Reshaping a minibinder for a bacterial cofactor biosynthesis protein

An arginine stood out from a helix of the target, offering a binder both a positive charge and a long aliphatic stem. Methionines, a glutamine and several loops made up much of the surrounding site. The target was a bacterial dinitrogenase iron-molybdenum cofactor biosynthesis protein, and its partner was a 64-residue minibinder. All structures and binding effects described here were computed rather than measured.

Target sequence: METCRIAIPSTQPGGMDSAVGAHFGHCDCYTVIDVADGQITKVDTLPNVPHVQGGCMAPVNHLSENGVTVLLAGGMGMRPLMGFNQVGIKVYHGGDAPSVGMAVQAFLSGKLPEFSINHTCGGGMA

Starting design: GPSPEEMDRMLEEFSEMSMRMQRRLRRQGSSRRVRRAIRRLQRMFERMQELRERLVGYDDWYNN

The binder began with two helices and a tail against the target. Its Asp8 and Asp59 formed salt bridges with that arginine, Arg79. Its Ser15, Ser18, Gln22 and Gln42 hydrogen-bonded to target Gln86, and its Phe45 lay across target Met57, Met82, Gly83 and Gln86. In each round, replacements were made in the binder, always starting from the best design so far.

With S15V and N63Q, the first round suggested that the binder might well hold the target far less avidly. Binder Ser15 had rested on target Met82 while bonding to Gln86, whereas binder Asn63 had only grazed target His23 and His26. Valine has no hydroxyl and branches close to the backbone, either of which could have hurt, but the variant had no reliable pose to inspect. The starting design was retained.

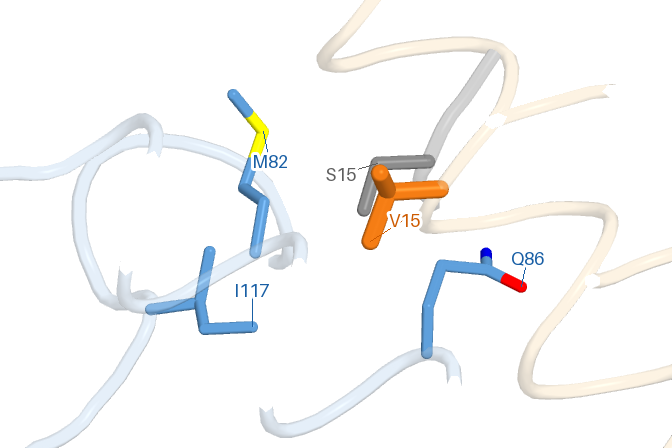
S15V is shown near target Met82, Gln86 and Ile117, with the old side chain gray, the new one orange and the target's residues blue. In every panel, a dashed line is a polar contact in that particular model; only those that persist from model to model count as bonds in the text.

Against the same baseline, E12M and R52Y lowered predicted affinity and were dropped. Binder Glu12 had leaned on target Met82, and binder Arg52 had lain against target Arg79 despite their like charges. Removing that repulsion seems chemically helpful, yet the variant could not be placed with confidence, and the old contacts did not explain the loss.

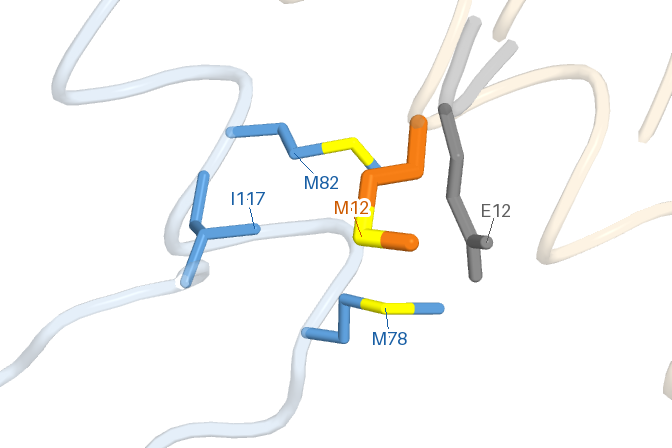
E12M is shown with target Met78, Met82 and Ile117.

Computationally, the binder carrying S15T and N64Y bound very unfavorably compared with the starting design, which stayed. Binder Asn64 had made no lasting contact, and the variant's placement was uncertain. Threonine preserved a hydroxyl at position 15 but shares valine's beta branching, which helices tolerate poorly. Shape was therefore a plausible problem, although both replacements of Ser15 had come with a tail change.

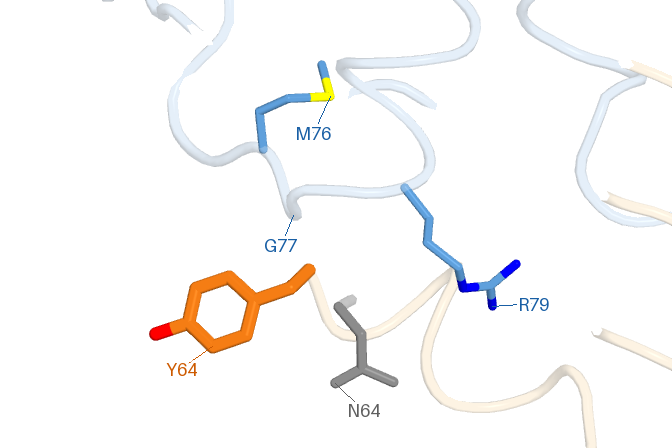
N64Y is shown with target Met76, Gly77 and Arg79.

With D8Y and F45M, the binder was expected to bind far less avidly, and the pair was discarded. Tyrosine could not reproduce the salt bridge from binder Asp8 to target Arg79, and a flexible methionine replaced the flat ring over target Met82 and Gly83. Either loss might explain why no dependable complex emerged.

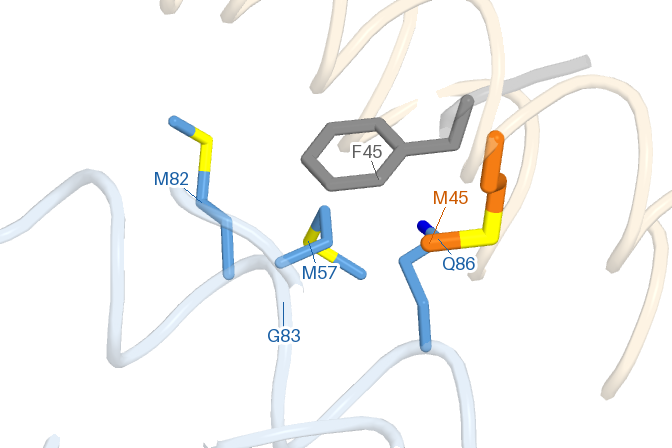
F45M is laid onto the earlier design's pose beside target Met57, Met82, Gly83 and Gln86.

With the starting design still the baseline, E12R and Q49M raised predicted affinity, giving a new best design so far. Binder Arg12 kept the contact with target Met82 and also reached Ile117. Binder Gln49 had touched target Cys56 and Met57, while Met49 lay against Met57 and Arg79, where a nonpolar chain plausibly suited the methionine and the arginine's stem. The tail's salt bridge to target Arg79 passed from Asp59 to Asp60. Neither replacement could be credited alone.

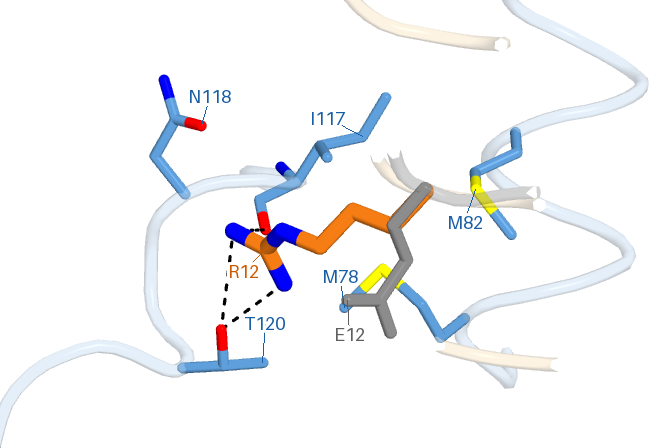
E12R is shown with target Met78, Met82, Ile117, Asn118 and Thr120.

In the calculations, the binder carrying S15H and R52Y bound favorably compared with the best design so far, and both were kept. Binder His15 retained serine's contact with target Met82 and its hydrogen bonding to Gln86, and now packed against Gln86 too. Binder Tyr52 still lay on target Arg79, with a hydrogen bond in place of a like charge. The pose shifted, bringing binder Leu11 onto target Arg79 and Met82. Binder Trp61 left target Phe24 and gained a backbone hydrogen bond to His23, while binder Glu53 left target Gly55 and the tail lost its salt bridge. Since R52Y had also been in a losing pair, its accompanying changes apparently mattered.

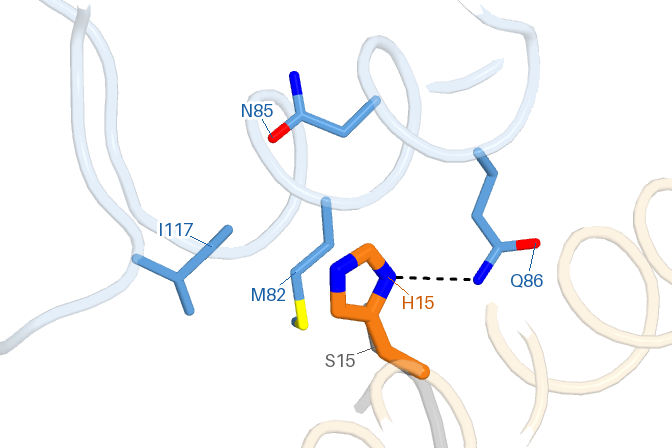
S15H is shown with target Met82, Asn85, Gln86 and Ile117.

With L11V and E53A, the model indicated much less avid binding, so neither was adopted. Binder Leu11 had covered target Arg79 and Met82, and binder Glu53 had rested on target Gly54. The shorter side chains may have fallen short of those surfaces, though there was no trustworthy pose to confirm it.

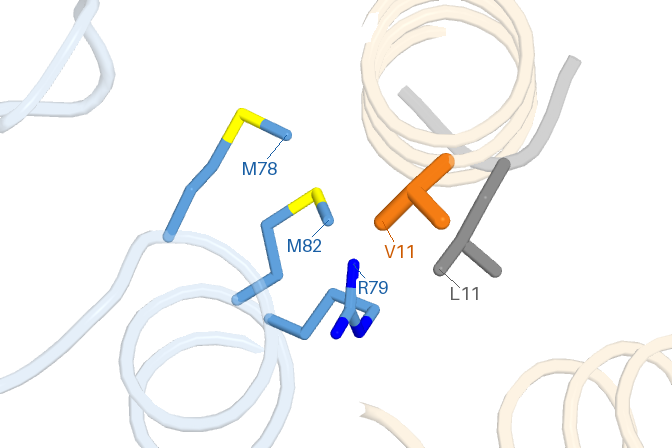
L11V is laid onto the earlier design's pose beside target Met78, Arg79 and Met82.

Relative to the best design so far, H15A and N63D sharply lowered computed affinity and were set aside. Alanine removed the binder's polar ring from target Met82 and Gln86. Binder Asn63 had by now settled against target Gly77, Arg79 and Pro80, hydrogen-bonding to the backbone of Met78 and Arg79. Aspartate lacks the amide's hydrogen-bond donor, so both positions may have suffered. The new contacts could not be assigned.

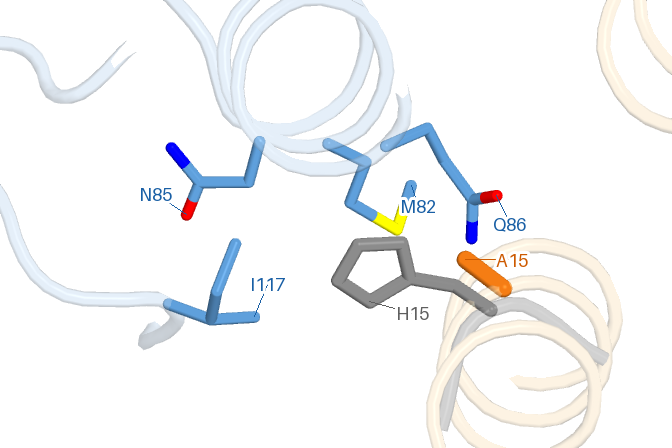
H15A is overlaid on the earlier design's pose with target Met82, Asn85, Gln86 and Ile117.

Computationally, the binder carrying R12G, Y52F and N63S compared very unfavorably with the best design so far and went no further. Glycine removed the side chain lying on target Met78 and Met82 and probably loosened the binder's helix. Phenylalanine lacked the hydroxyl for bonding to target Arg79, and serine had less reach than asparagine. With the placement unresolved, these costs could not be separated.

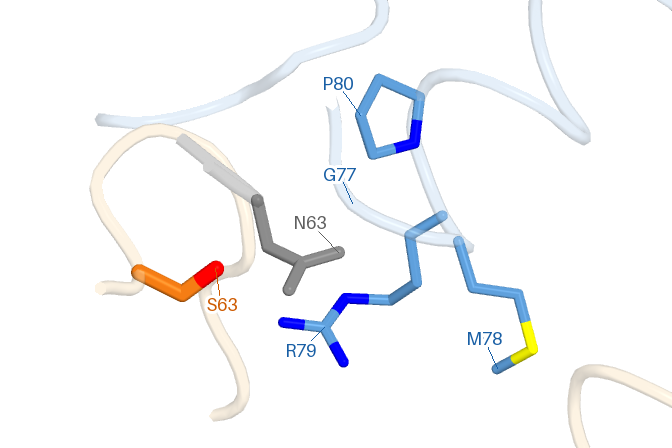
N63S is laid onto the earlier design's pose beside target Gly77, Met78, Arg79 and Pro80.

With E46H and M49R, the binder was predicted to bind far less avidly, and the pair was rejected. Binder Glu46 had touched target Met57 and hydrogen-bonded to Asn61, while binder Met49 had nestled among target Cys56, Met57 and Arg79. No clear pose emerged, but a positive charge at position 49 would plausibly repel the target's arginine and sit poorly on the nonpolar patch.

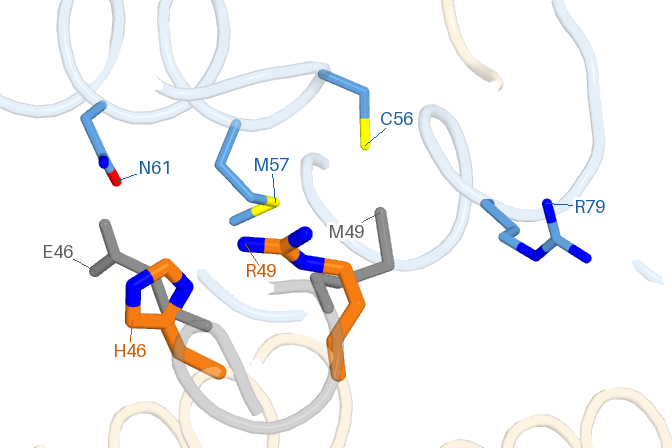
M49R and E46H are shown with target Cys56, Met57, Asn61 and Arg79.

With the best design so far as the baseline, F45H and Y52I greatly lowered predicted affinity and were not retained. Binder His45 still met target Met82 and Gln86 but lost Gly83, and binder Ile52 only brushed target Arg79, with no hydrogen bond. A glycine leaves a shallow hollow on a helix, which phenylalanine probably covered better than the smaller, more polar histidine. Either change could have driven the decline.

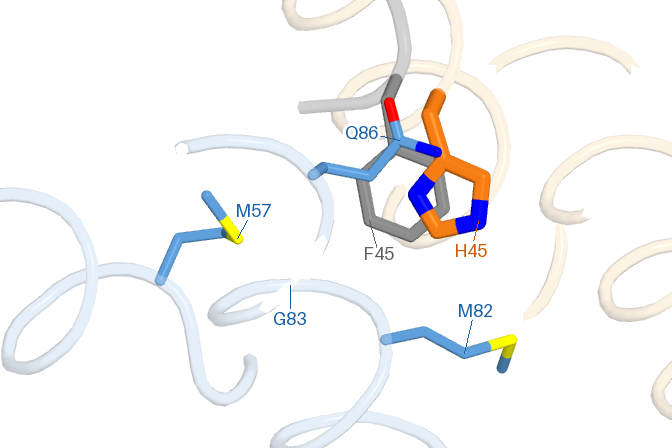
F45H is shown with target Met57, Met82, Gly83 and Gln86.

As modelled, the binder carrying S3T, M21E and V56F bound favorably compared with the best design so far and took its place. None of these positions touched the target steadily, before or after. The pose shifted: binder Glu53 regained target Gly55, and binder Tyr62 left target Gly75, Met76 and Gly77 to bond through its backbone to His23. The effect may have been indirect, as contacts at the replaced positions did not explain it.

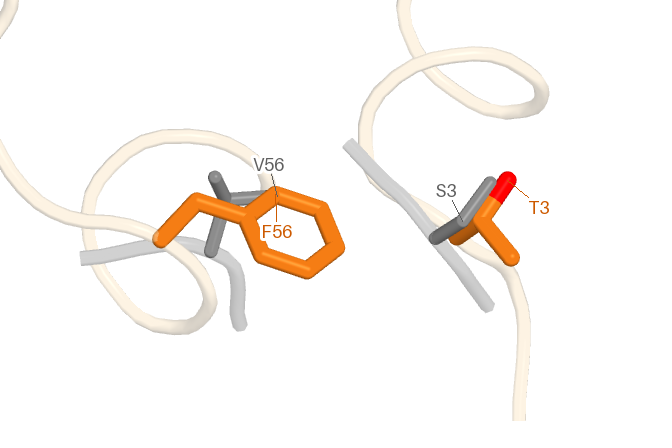
S3T and V56F are shown, with no target residue close enough to be drawn.

With F45N and D60E, the prediction was for much less avid binding, and both were dropped. Binder Asp60 no longer had a steady partner, whereas binder Phe45 had covered target Met82, Gly83 and Gln86. Trading that ring for a small polar amide seemed the likelier cause, although the variant gave no reliable structure.

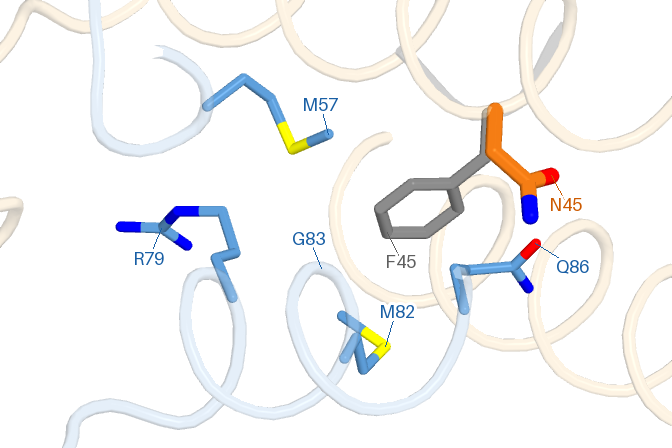
F45N is overlaid on the earlier design's pose with target Met57, Arg79, Met82, Gly83 and Gln86.

Set against the best design so far, H15Q, F45I and Y62N steeply lowered predicted affinity and were discarded. Binder His15 had fitted against target Met82, Gln86 and Ile117, and glutamine could offer hydrogen bonds but no ring. Isoleucine kept position 45 nonpolar but lacked a flat face. Binder Tyr62 had bonded to target His23 through its backbone, leaving its side chain's role unclear. The complex was too uncertain to tell which change mattered.

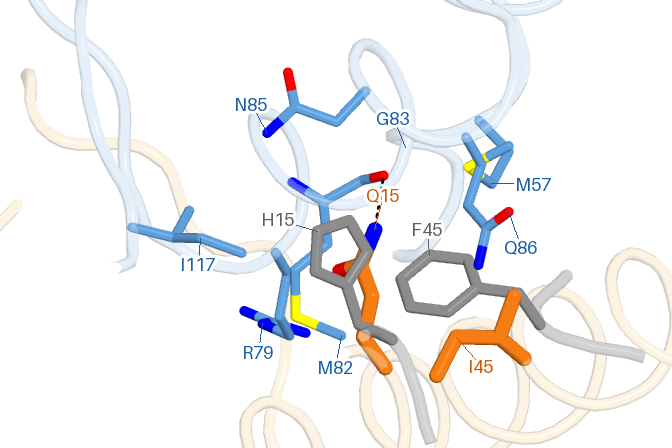
H15Q and F45I are shown with target residues including Met57, Met82, Gly83, Gln86 and Ile117.

Computationally, the binder carrying E16T and Y58H bound comparably to the best design so far, which stayed in place. Binder Glu16 had only skimmed target Asn118, and Thr16 made no lasting contact. Binder His58 rested on target Gly55 where tyrosine had rested on Gly54, and binder Tyr62 lost its bond to target His23. These peripheral contacts appeared to be adaptable.

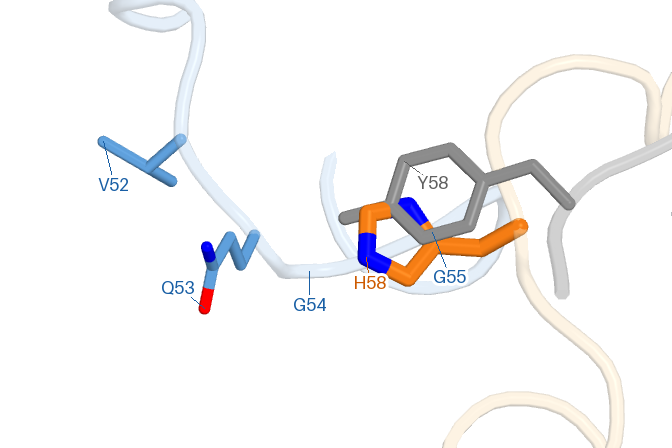
Y58H is shown with target Val52, Gln53, Gly54 and Gly55.

With E46Q and W61Y, the model suggested that the binder might well bind much as before, and neither was carried forward. Binder Gln46 kept the contact with target Met57 and the hydrogen bond to Asn61, implying that the charge was dispensable. Binder Tyr61 gave up tryptophan's contacts with target His23, Phe24 and Pro80, while binder Tyr58 picked up target Gln53, perhaps in compensation.

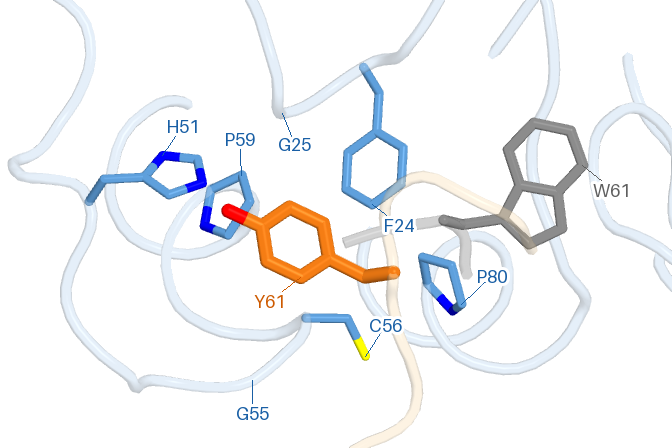
W61Y is shown with target residues including Phe24, Gly25, Cys56, Pro59 and Pro80.

The best design overall came from the twelfth round and was predicted to bind far better than the start. It carried S3T, E12R, S15H, M21E, Q49M, R52Y and V56F.

Final design: GPTPEEMDRMLREFHEMSMREQRRLRRQGSSRRVRRAIRRLQRMFERMMELYERLFGYDDWYNN

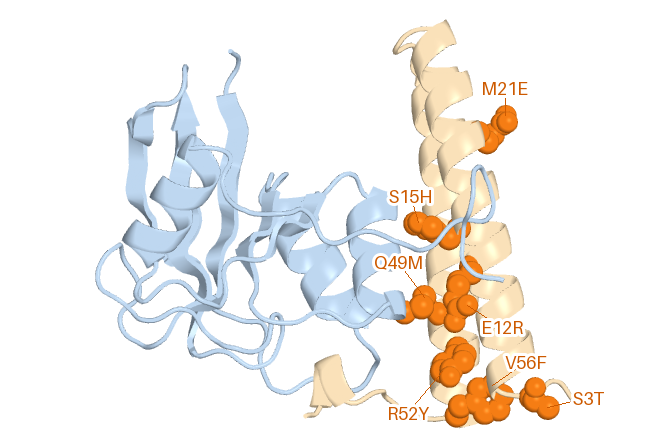
The whole final complex is shown with the target pale blue, the binder pale orange and the side chains that differ from the start as orange spheres.

Because replacements always came in groups, the preferences of single positions remained inferences. The predictions favored a binder that wrapped the target helix bearing Arg79, Met82, Gly83 and Gln86. Around target Arg79, they favored an acid at binder position 8, leucine at 11, a nonpolar methionine at 49 and a hydrogen-bonding tyrosine at 52. Over target Met82 and Gln86, they favored arginine's long chain at 12, histidine's polar ring at 15 and phenylalanine at 45, with binder Ser18, Gln22 and Gln42 supplying further hydrogen bonds. Either an acid or an amide at 46 served for target Asn61, and tail positions 58 and 61 tolerated other rings.

The predictions disfavored every variant that replaced binder Phe45, put alanine, glutamine or a beta-branched residue at 15, or placed arginine at 49. They also went against variants that removed the charge at 8, shortened Leu11 or took the hydroxyl from Tyr52, all side chains that met the target's Arg79.